Target, a Clp R domain-containing protein from Mycobacteriaceae: MMVAGAPLPRGDMSTAQLARALGTLDESAKAAVTAAHYEAYRYGSGFLGSVHLLLGLLADTGEPMTSSLTRNGAAPEIIRSHFEQVYGAQSHDPPHVMHLPYNLHAKAILINAANCSCGCGTSHTGTDDLWRALADAVGSVATRVLAELGQLGHVHRGLPERAKGCRPSQR

Starting design, a 67-residue minibinder: METVKEILKKFKKKLKKAKSKEDVSFYKEVYEHKGHRAGMDPEEAEKLSKLFDDGMEKIEKEEAAAQ

Computed backbone of the complex, before any changes:
Amino acid sequence: MMVAGAPLPRGDMSTAQLARALGTLDESAKAAVTAAHYEAYRYGSGFLGSVHLLLGLLADTGEPMTSSLTRNGAAPEIIRSHFEQVYGAQSHDPPHVMHLPYNLHAKAILINAANCSCGCGTSHTGTDDLWRALADAVGSVATRVLAELGQLGHVHRGLPERAKGCRPSQR
Amino acid sequence: METVKEILKKFKKKLKKAKSKEDVSFYKEVYEHKGHRAGMDPEEAEKLSKLFDDGMEKIEKEEAAAQ
């Protein structure tokens, strides 16, 4: 059964929803998304996807979830090595270029993180919201990497309980 | 070393074996990485997207028929 994962966004509504989602990021979440863009360039992907968001969140080693994963045996370098070895990713010196387009999963993660933040009565999307939306992104490379390393359950347990209004939209 | 044509062909094969929407979504993202690494252009990206839509539609039809 498909876990009630984040709904995939549609066309022009996706664009407006993404713009709003990017506008609600707090400073830590903005830094994570900025790091995700560097990761996308590093791997020559031509798009920003779910695994780049994962690696971007992991860039801040002082972030509570990153610290927690490290203590649980999945330090950022282990997660990166898994992505490289299992998915054939090759890092390069990144070119200095503009923002990359977000793929379907990355858009869904960002939009659902913002929807959850709004439903919880907060005006800004934090890294906890990004981690929750990422962990709920069933069918993304990011959730599969975490699951393959035995860490997906750990990530879910390390997040605050979802408030009632924070469920991914079902249509 | 794989060409985009070979990548799309392999994606189509994976979709034939997919058993869930999660598998279809996962293969889409995996093959986006592979396709772009091989130099996929916008027309080829649209083909990948259409294969994804068809794969999702197939799973939805199979789920409906099982009721």

The structures and binding effects described here, however plausible, were computed rather than measured.

## Variant 1

The starting design, as the first working design, received two changes: glutamate 29 to threonine and histidine 33 to isoleucine. In the binder's second helix, Glu29 had hydrogen-bonded to the target's Ser50 and Asn103 side chains and Ser50 and Val141 backbone, while His33 had rested against target Phe47.

The pair was predicted to impair binding severely, and no reliable binding arrangement emerged. Threonine was probably too short to reach glutamate's partners, though either change could have contributed.

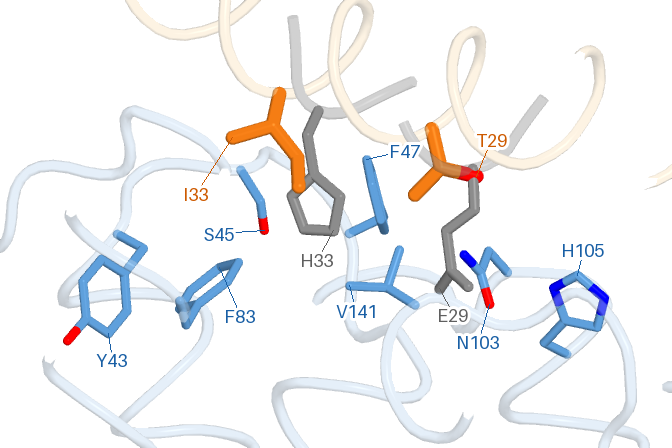
Glutamate 29 to threonine and histidine 33 to isoleucine, with old side chains gray, new ones orange and target residues, including Phe47, Asn103 and Val141, blue. Throughout, dashed lines are the polar contacts of just the one model drawn; the discussion ignores those that don't recur across predictions.

## Variant 2

Binder glutamate 29 was changed to leucine alone. Besides making its hydrogen bonds, Glu29 had lain against the target's His105 and Val141.

This change was predicted to impair binding greatly. The binder could not be placed with confidence. Leucine offered similar bulk but no side-chain hydrogen bond acceptors, suggesting that this site needed more than filling.

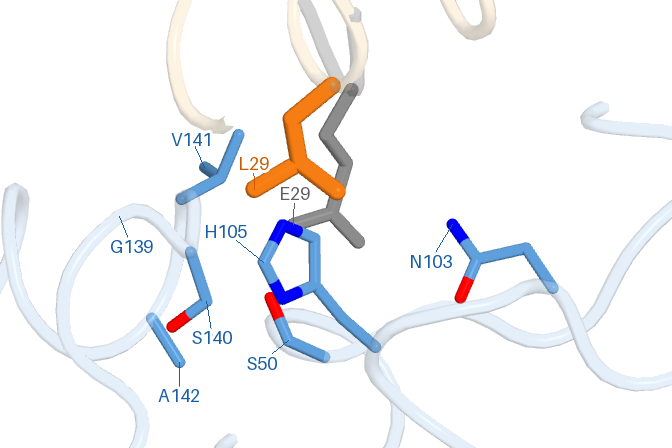
Glutamate 29 to leucine, overlaid on the earlier pose, with target Ser50, Asn103, His105 and Val141.

## Variant 3

This variant changed binder valine 30 to serine and, in the third helix, phenylalanine 52 to aspartate. The old residues had touched the target's Tyr87 and Leu104, respectively.

A large impairment of binding was predicted. Ser30 still met Tyr87, but Asp52 made no lasting contact, the binder shifted, and its His36 stopped pressing on target Gly46. Making both hydrophobic residues polar probably weakened packing, though their effects were not separated.

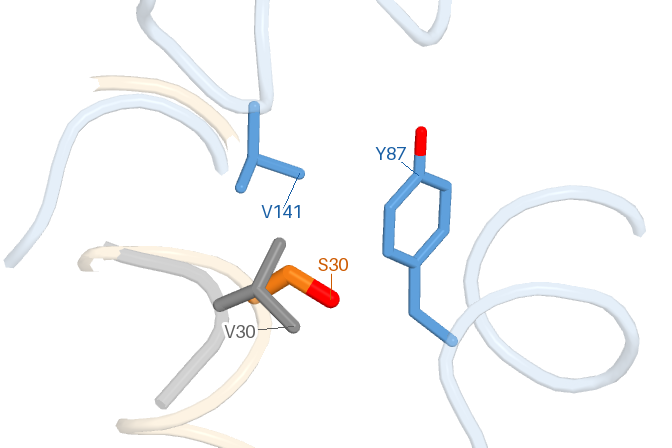
Valine 30 to serine, with target Tyr87 and Val141.

## Variant 4

Binder arginine 37 was changed to leucine and phenylalanine 52 to methionine. Arg37 had only grazed the target's Tyr87, Gly88 and Ala89, while Phe52 had leaned on its Leu104.

Together they were predicted to impair binding sharply. No dependable complex was modelled. Methionine kept position 52 hydrophobic, so the loss may have reflected the missing aromatic ring, the missing arginine or both.

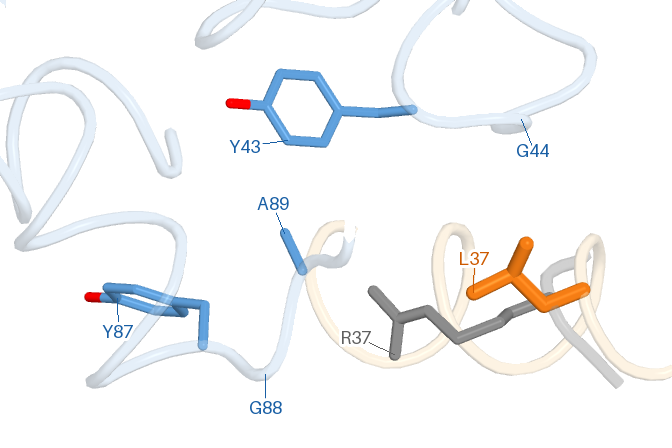
Arginine 37 to leucine, with target Tyr87, Gly88 and Ala89.

## Variant 5

The binder changes were aspartate 23 to glutamine and histidine 36 to glutamine. Asp23 had formed a salt bridge with target Arg144. His36 had lain along the target's Ser45–Phe47 loop, hydrogen-bonding to the Ser45 backbone.

The variant was predicted to impair binding substantially. Gln23 held no steady contact, and Gln36 bonded to the backbone of target Gly44 instead. Binder Ser25 gained a hydrogen bond to target His105, but binder Lys21 came near target Arg10. Losing a salt bridge while bringing positive charges together plausibly outweighed that gain.

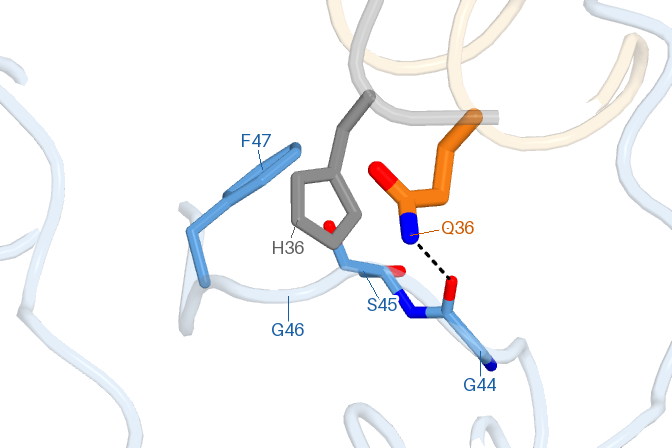
Histidine 36 to glutamine, with target Gly44, Ser45, Gly46 and Phe47.

## Variant 6

Binder histidine 36, which had contacted the target's Ser45, Gly46 and Phe47, was changed to proline.

Proline was predicted to impair binding. It touched only Ser45, without the hydrogen bond, and the binder moved on the target. Lacking a backbone amide hydrogen, proline may also have disturbed the second helix.

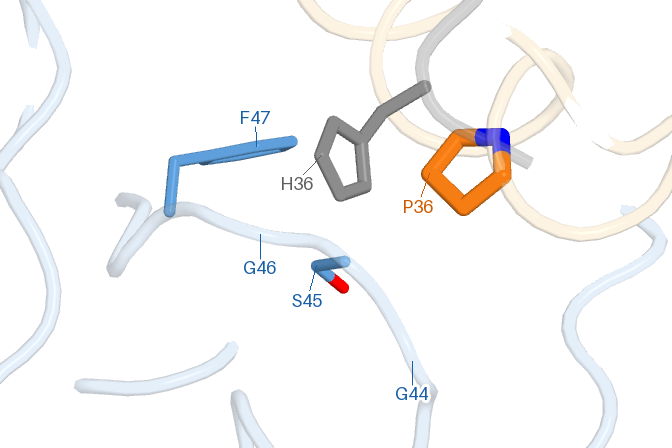
Histidine 36 to proline, beside the target's Gly44–Phe47 loop.

## Variant 7

Histidine 36 to serine was paired with lysine 58 to arginine. Binder His36 had bonded to the backbone of target Ser45, whereas Lys58, in the third helix, had no persistent target contact.

The combination was predicted to improve binding, and it replaced the starting design as the working design. Ser36 hydrogen-bonded to the backbone of target Gly46 and sat against Phe47, while Arg58 made no steady contact. A small hydroxyl side chain may have fitted the loop's exposed backbone better, but neither change was tried alone.

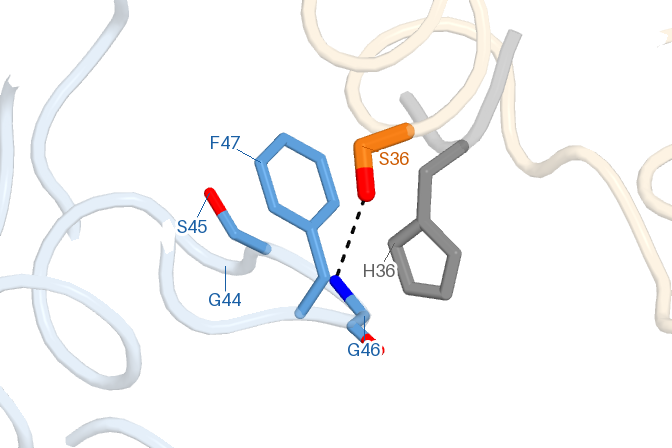
Histidine 36 to serine, with target Gly44, Ser45, Gly46 and Phe47.

## Variant 8

Binder serine 25 was changed to aspartate. In the new working design, Ser25 had only brushed the target's His105 and Gly139.

The prediction was for greatly impaired binding, with no trustworthy placement of the binder. Serine's light contacts did not explain so large an effect, though a charged group may have been hard to accommodate near the target's backbone.

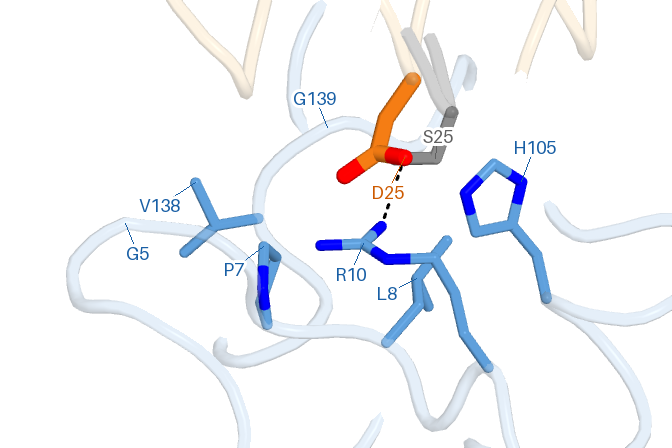
Serine 25 to aspartate, with target Arg10, His105, Val138 and Gly139.

## Variant 9

Binder serine 25, lightly touching target His105 and Gly139, was next changed to asparagine.

This was predicted to impair binding heavily, although Asn25 settled against Gly139. Because asparagine is neutral, charge alone could not account for both results at this position. Limited room was a likelier shared cause.

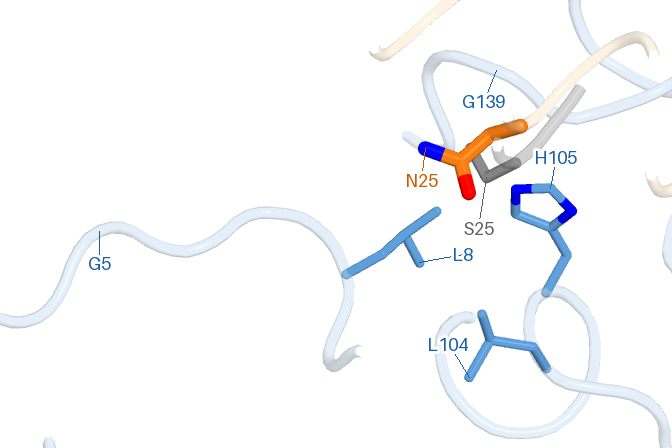
Serine 25 to asparagine, with target Leu104, His105 and Gly139.

## Variant 10

Binder valine 30, which had rested on target Tyr87, was changed to alanine.

The smaller residue was predicted to impair binding. Ala30 lost Tyr87 and only skimmed target Val141. Valine's branched side chain probably supplied the hydrophobic reach needed to meet the aromatic ring.

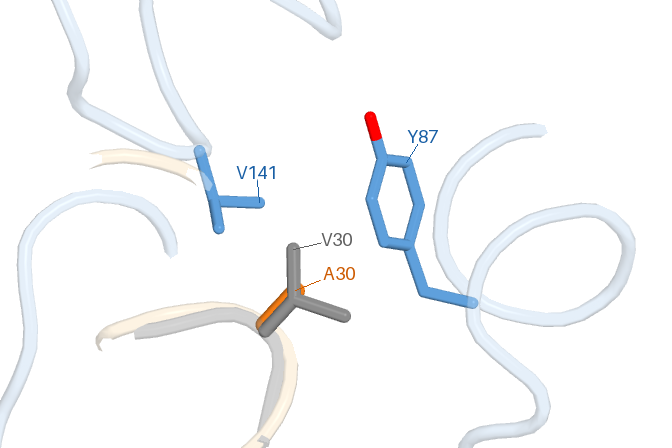
Valine 30 to alanine, with target Tyr87 and Val141.

## Variant 11

This variant changed binder phenylalanine 26 to tyrosine and glutamate 32 to arginine. Phe26 had nestled among the target's Tyr87, Gly139, Val141 and Arg144, sharing a backbone hydrogen bond with Gly139. Glu32 had touched target Phe47 and hydrogen-bonded to Asn103.

These changes were predicted to impair binding severely, and the complex could not be modelled reliably. Tyrosine's hydroxyl may have crowded a snug site, or the longer, positive arginine may have disrupted the Asn103 contact.

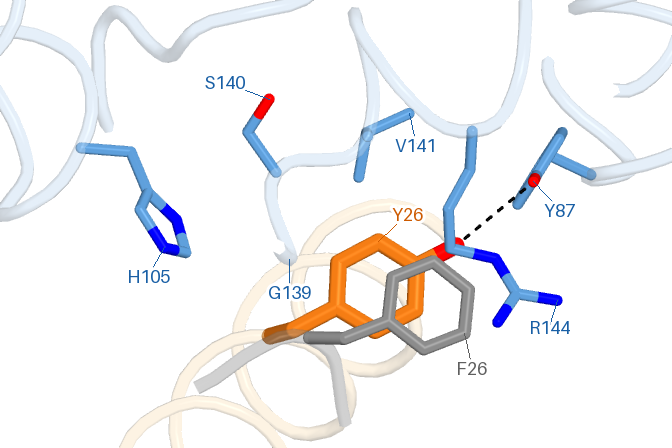
Phenylalanine 26 to tyrosine, with target Tyr87, Gly139, Val141 and Arg144.

## Variant 12

Binder glutamate 22 was changed to arginine and glutamate 29 to aspartate. Glu22 had lain against target Val138, and Glu29 had bonded to target Ser50, Asn103 and Val141.

Binding was predicted to be strongly impaired, and no convincing arrangement appeared. Aspartate kept the charge but was one carbon shorter, hinting that reach mattered at position 29, although Arg22 could also have been responsible.

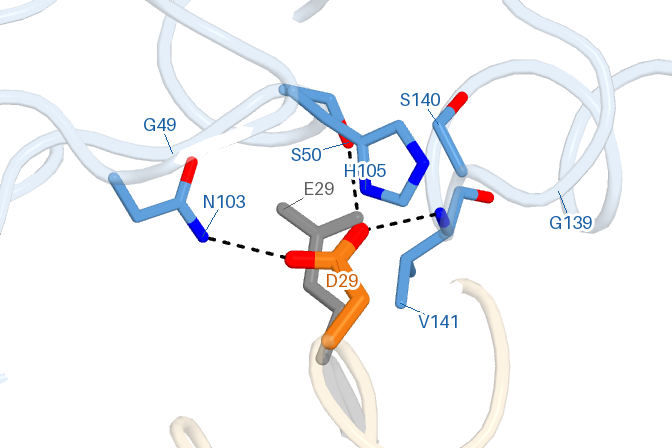
Glutamate 29 to aspartate, with target Ser50, Asn103, His105 and Val141.

## Variant 13

The same binder positions were changed differently: glutamate 22 to aspartate and glutamate 29 to isoleucine. The former had contacted target Val138, and the latter had held the hydrogen bond network around target Ser50.

The pair was predicted to impair binding greatly, leaving the binder's position uncertain. Like leucine, isoleucine could not replace glutamate's hydrogen bonds, which was probably enough regardless of Asp22.

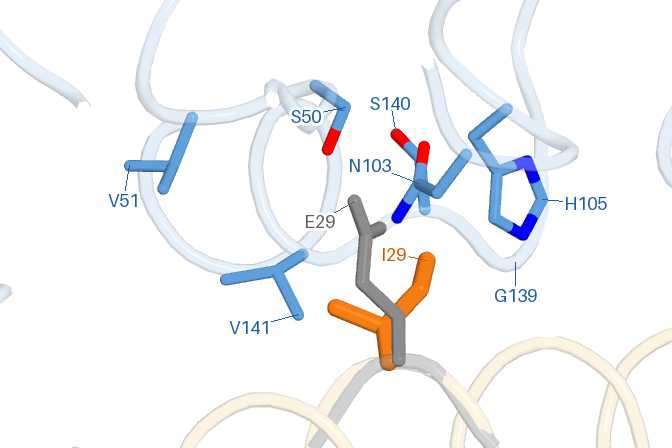
Glutamate 29 to isoleucine, overlaid on the earlier pose, with target Ser50, Asn103 and Val141.

## Variant 14

Serine 49, in the binder's third helix, was changed to methionine. It had made no sustained contact with the target.

The change was predicted to improve binding and joined Ser36 and Arg58 in the working design. Met49 had no steady target contact either, but gains appeared elsewhere. Binder Ser25 hydrogen-bonded to the backbone of target Gly139, and binder Lys28 and Met56 met target His105 and Arg10, respectively. Methionine, which favors helices more than serine does, may have helped indirectly by stabilizing or adjusting the binder's fold.

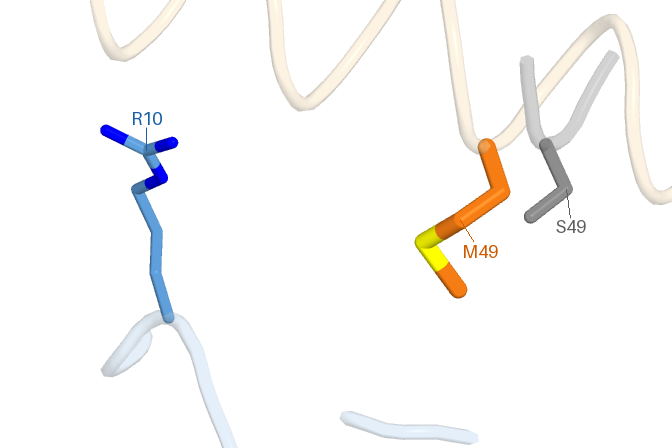
Serine 49 to methionine, with target Arg10.

## Variant 15

Serine 25 to aspartate was tried on the updated working design. Here binder Ser25 had hydrogen-bonded to target His105 and the Gly139 backbone.

It was again predicted to impair binding sharply. Asp25 lay against His105 without those bonds. The binder also lost its Asp23 salt bridge to target Arg144, plus the Met56 contact and Glu60 salt bridge with target Arg10. A poor local fit seemed to have loosened the wider interface.

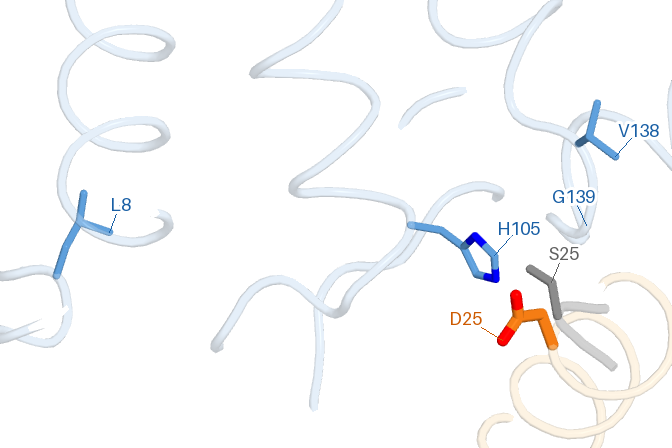
Serine 25 to aspartate, with target Leu8, His105, Val138 and Gly139.

## Variant 16

Binder glutamate 32 was changed to methionine. Glu32 had leaned on target Phe47 and hydrogen-bonded to Asn103.

A severe impairment of binding was predicted, with no well-defined complex. Methionine could in principle have covered Phe47, so the likelier cost was losing the carboxylate and its bond to Asn103.

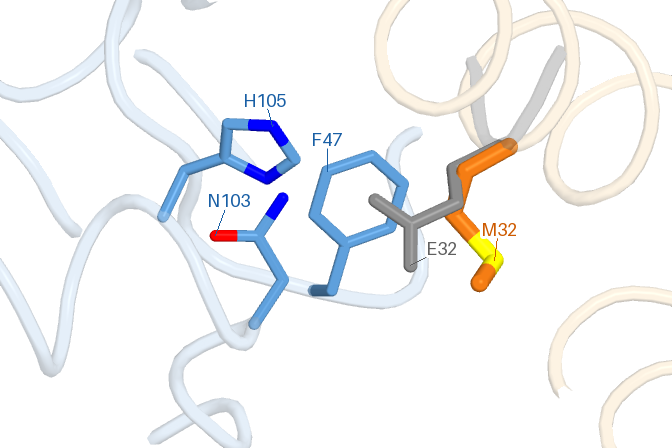
Glutamate 32 to methionine, overlaid on the earlier pose, with target Phe47, Asn103 and His105.

## Variant 17

Binder glutamate 22, which had sat against target Val138, was changed to serine.

This variant was predicted to impair binding. Ser22 made only glancing contact with the target's Val138, Gly139 and Arg144. Glutamate's longer carbon chain had probably provided a surface for Val138 that serine could not match.

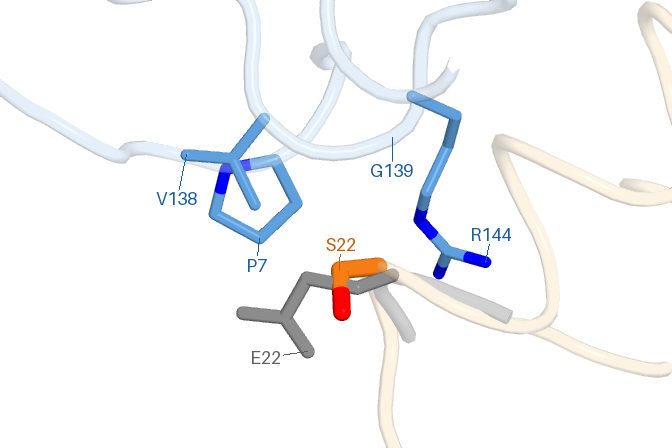
Glutamate 22 to serine, with target Pro7, Val138, Gly139 and Arg144.

## Variant 18

Glycine 35, in the binder's second helix, was changed to leucine. It had no regular contact with the target.

Leucine was predicted to impair binding greatly. Leu35 made no steady contact itself, yet binder Ser25 lost its backbone hydrogen bond to target His105 and its bond to Gly139, and binder Lys28 left His105. The added bulk may have altered how the binder's helices fitted together.

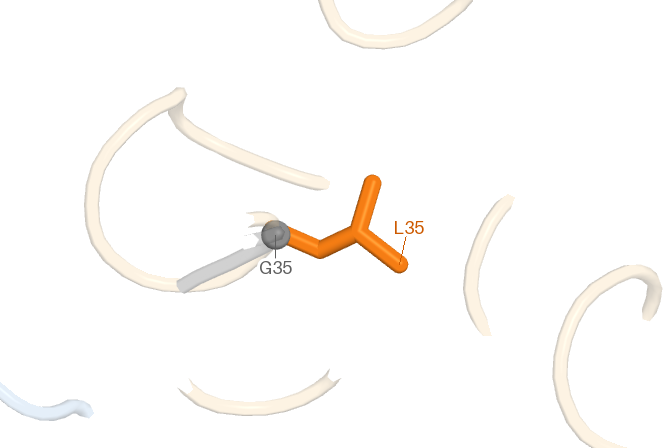
Glycine 35 to leucine, with no target residue near enough to be drawn.

## Final design and what the target favored

The best design overall was variant 14, carrying histidine 36 to serine, serine 49 to methionine and lysine 58 to arginine. Together these changes were predicted to improve binding greatly over the starting design.

Final sequence: METVKEILKKFKKKLKKAKSKEDVSFYKEVYEHKGSRAGMDPEEAEKLMKLFDDGMERIEKEEAAAQ

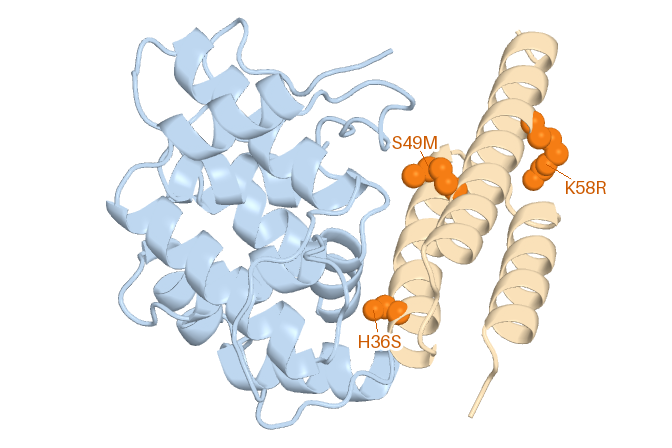
The final complex, with the target pale blue, the binder pale orange and side chains that differ from the start as orange spheres.

The predictions favored an interface carried by the binder's second helix. It needed glutamate at 29 for hydrogen bonds to target Ser50, Asn103 and Val141, and glutamate at 32 for Asn103 and Phe47. Hydrophobic Phe26 and Val30 covered target Tyr87, the long Glu22 reached target Val138, and acidic Asp23 paired with target Arg144, although positions 23 and 26 were never changed alone. Small, polar serine suited position 25, beside target His105 and Gly139, and apparently position 36, beside target Gly46. In the third helix, Met49 seemed to give indirect support, while Phe52 met target Leu8, and Met56 and Glu60 engaged target Arg10.

The predictions argued against nonpolar replacements at binder positions 29 and 32, larger residues at 25 and 35, trimming the side chains at 22 and 30, and proline at 36.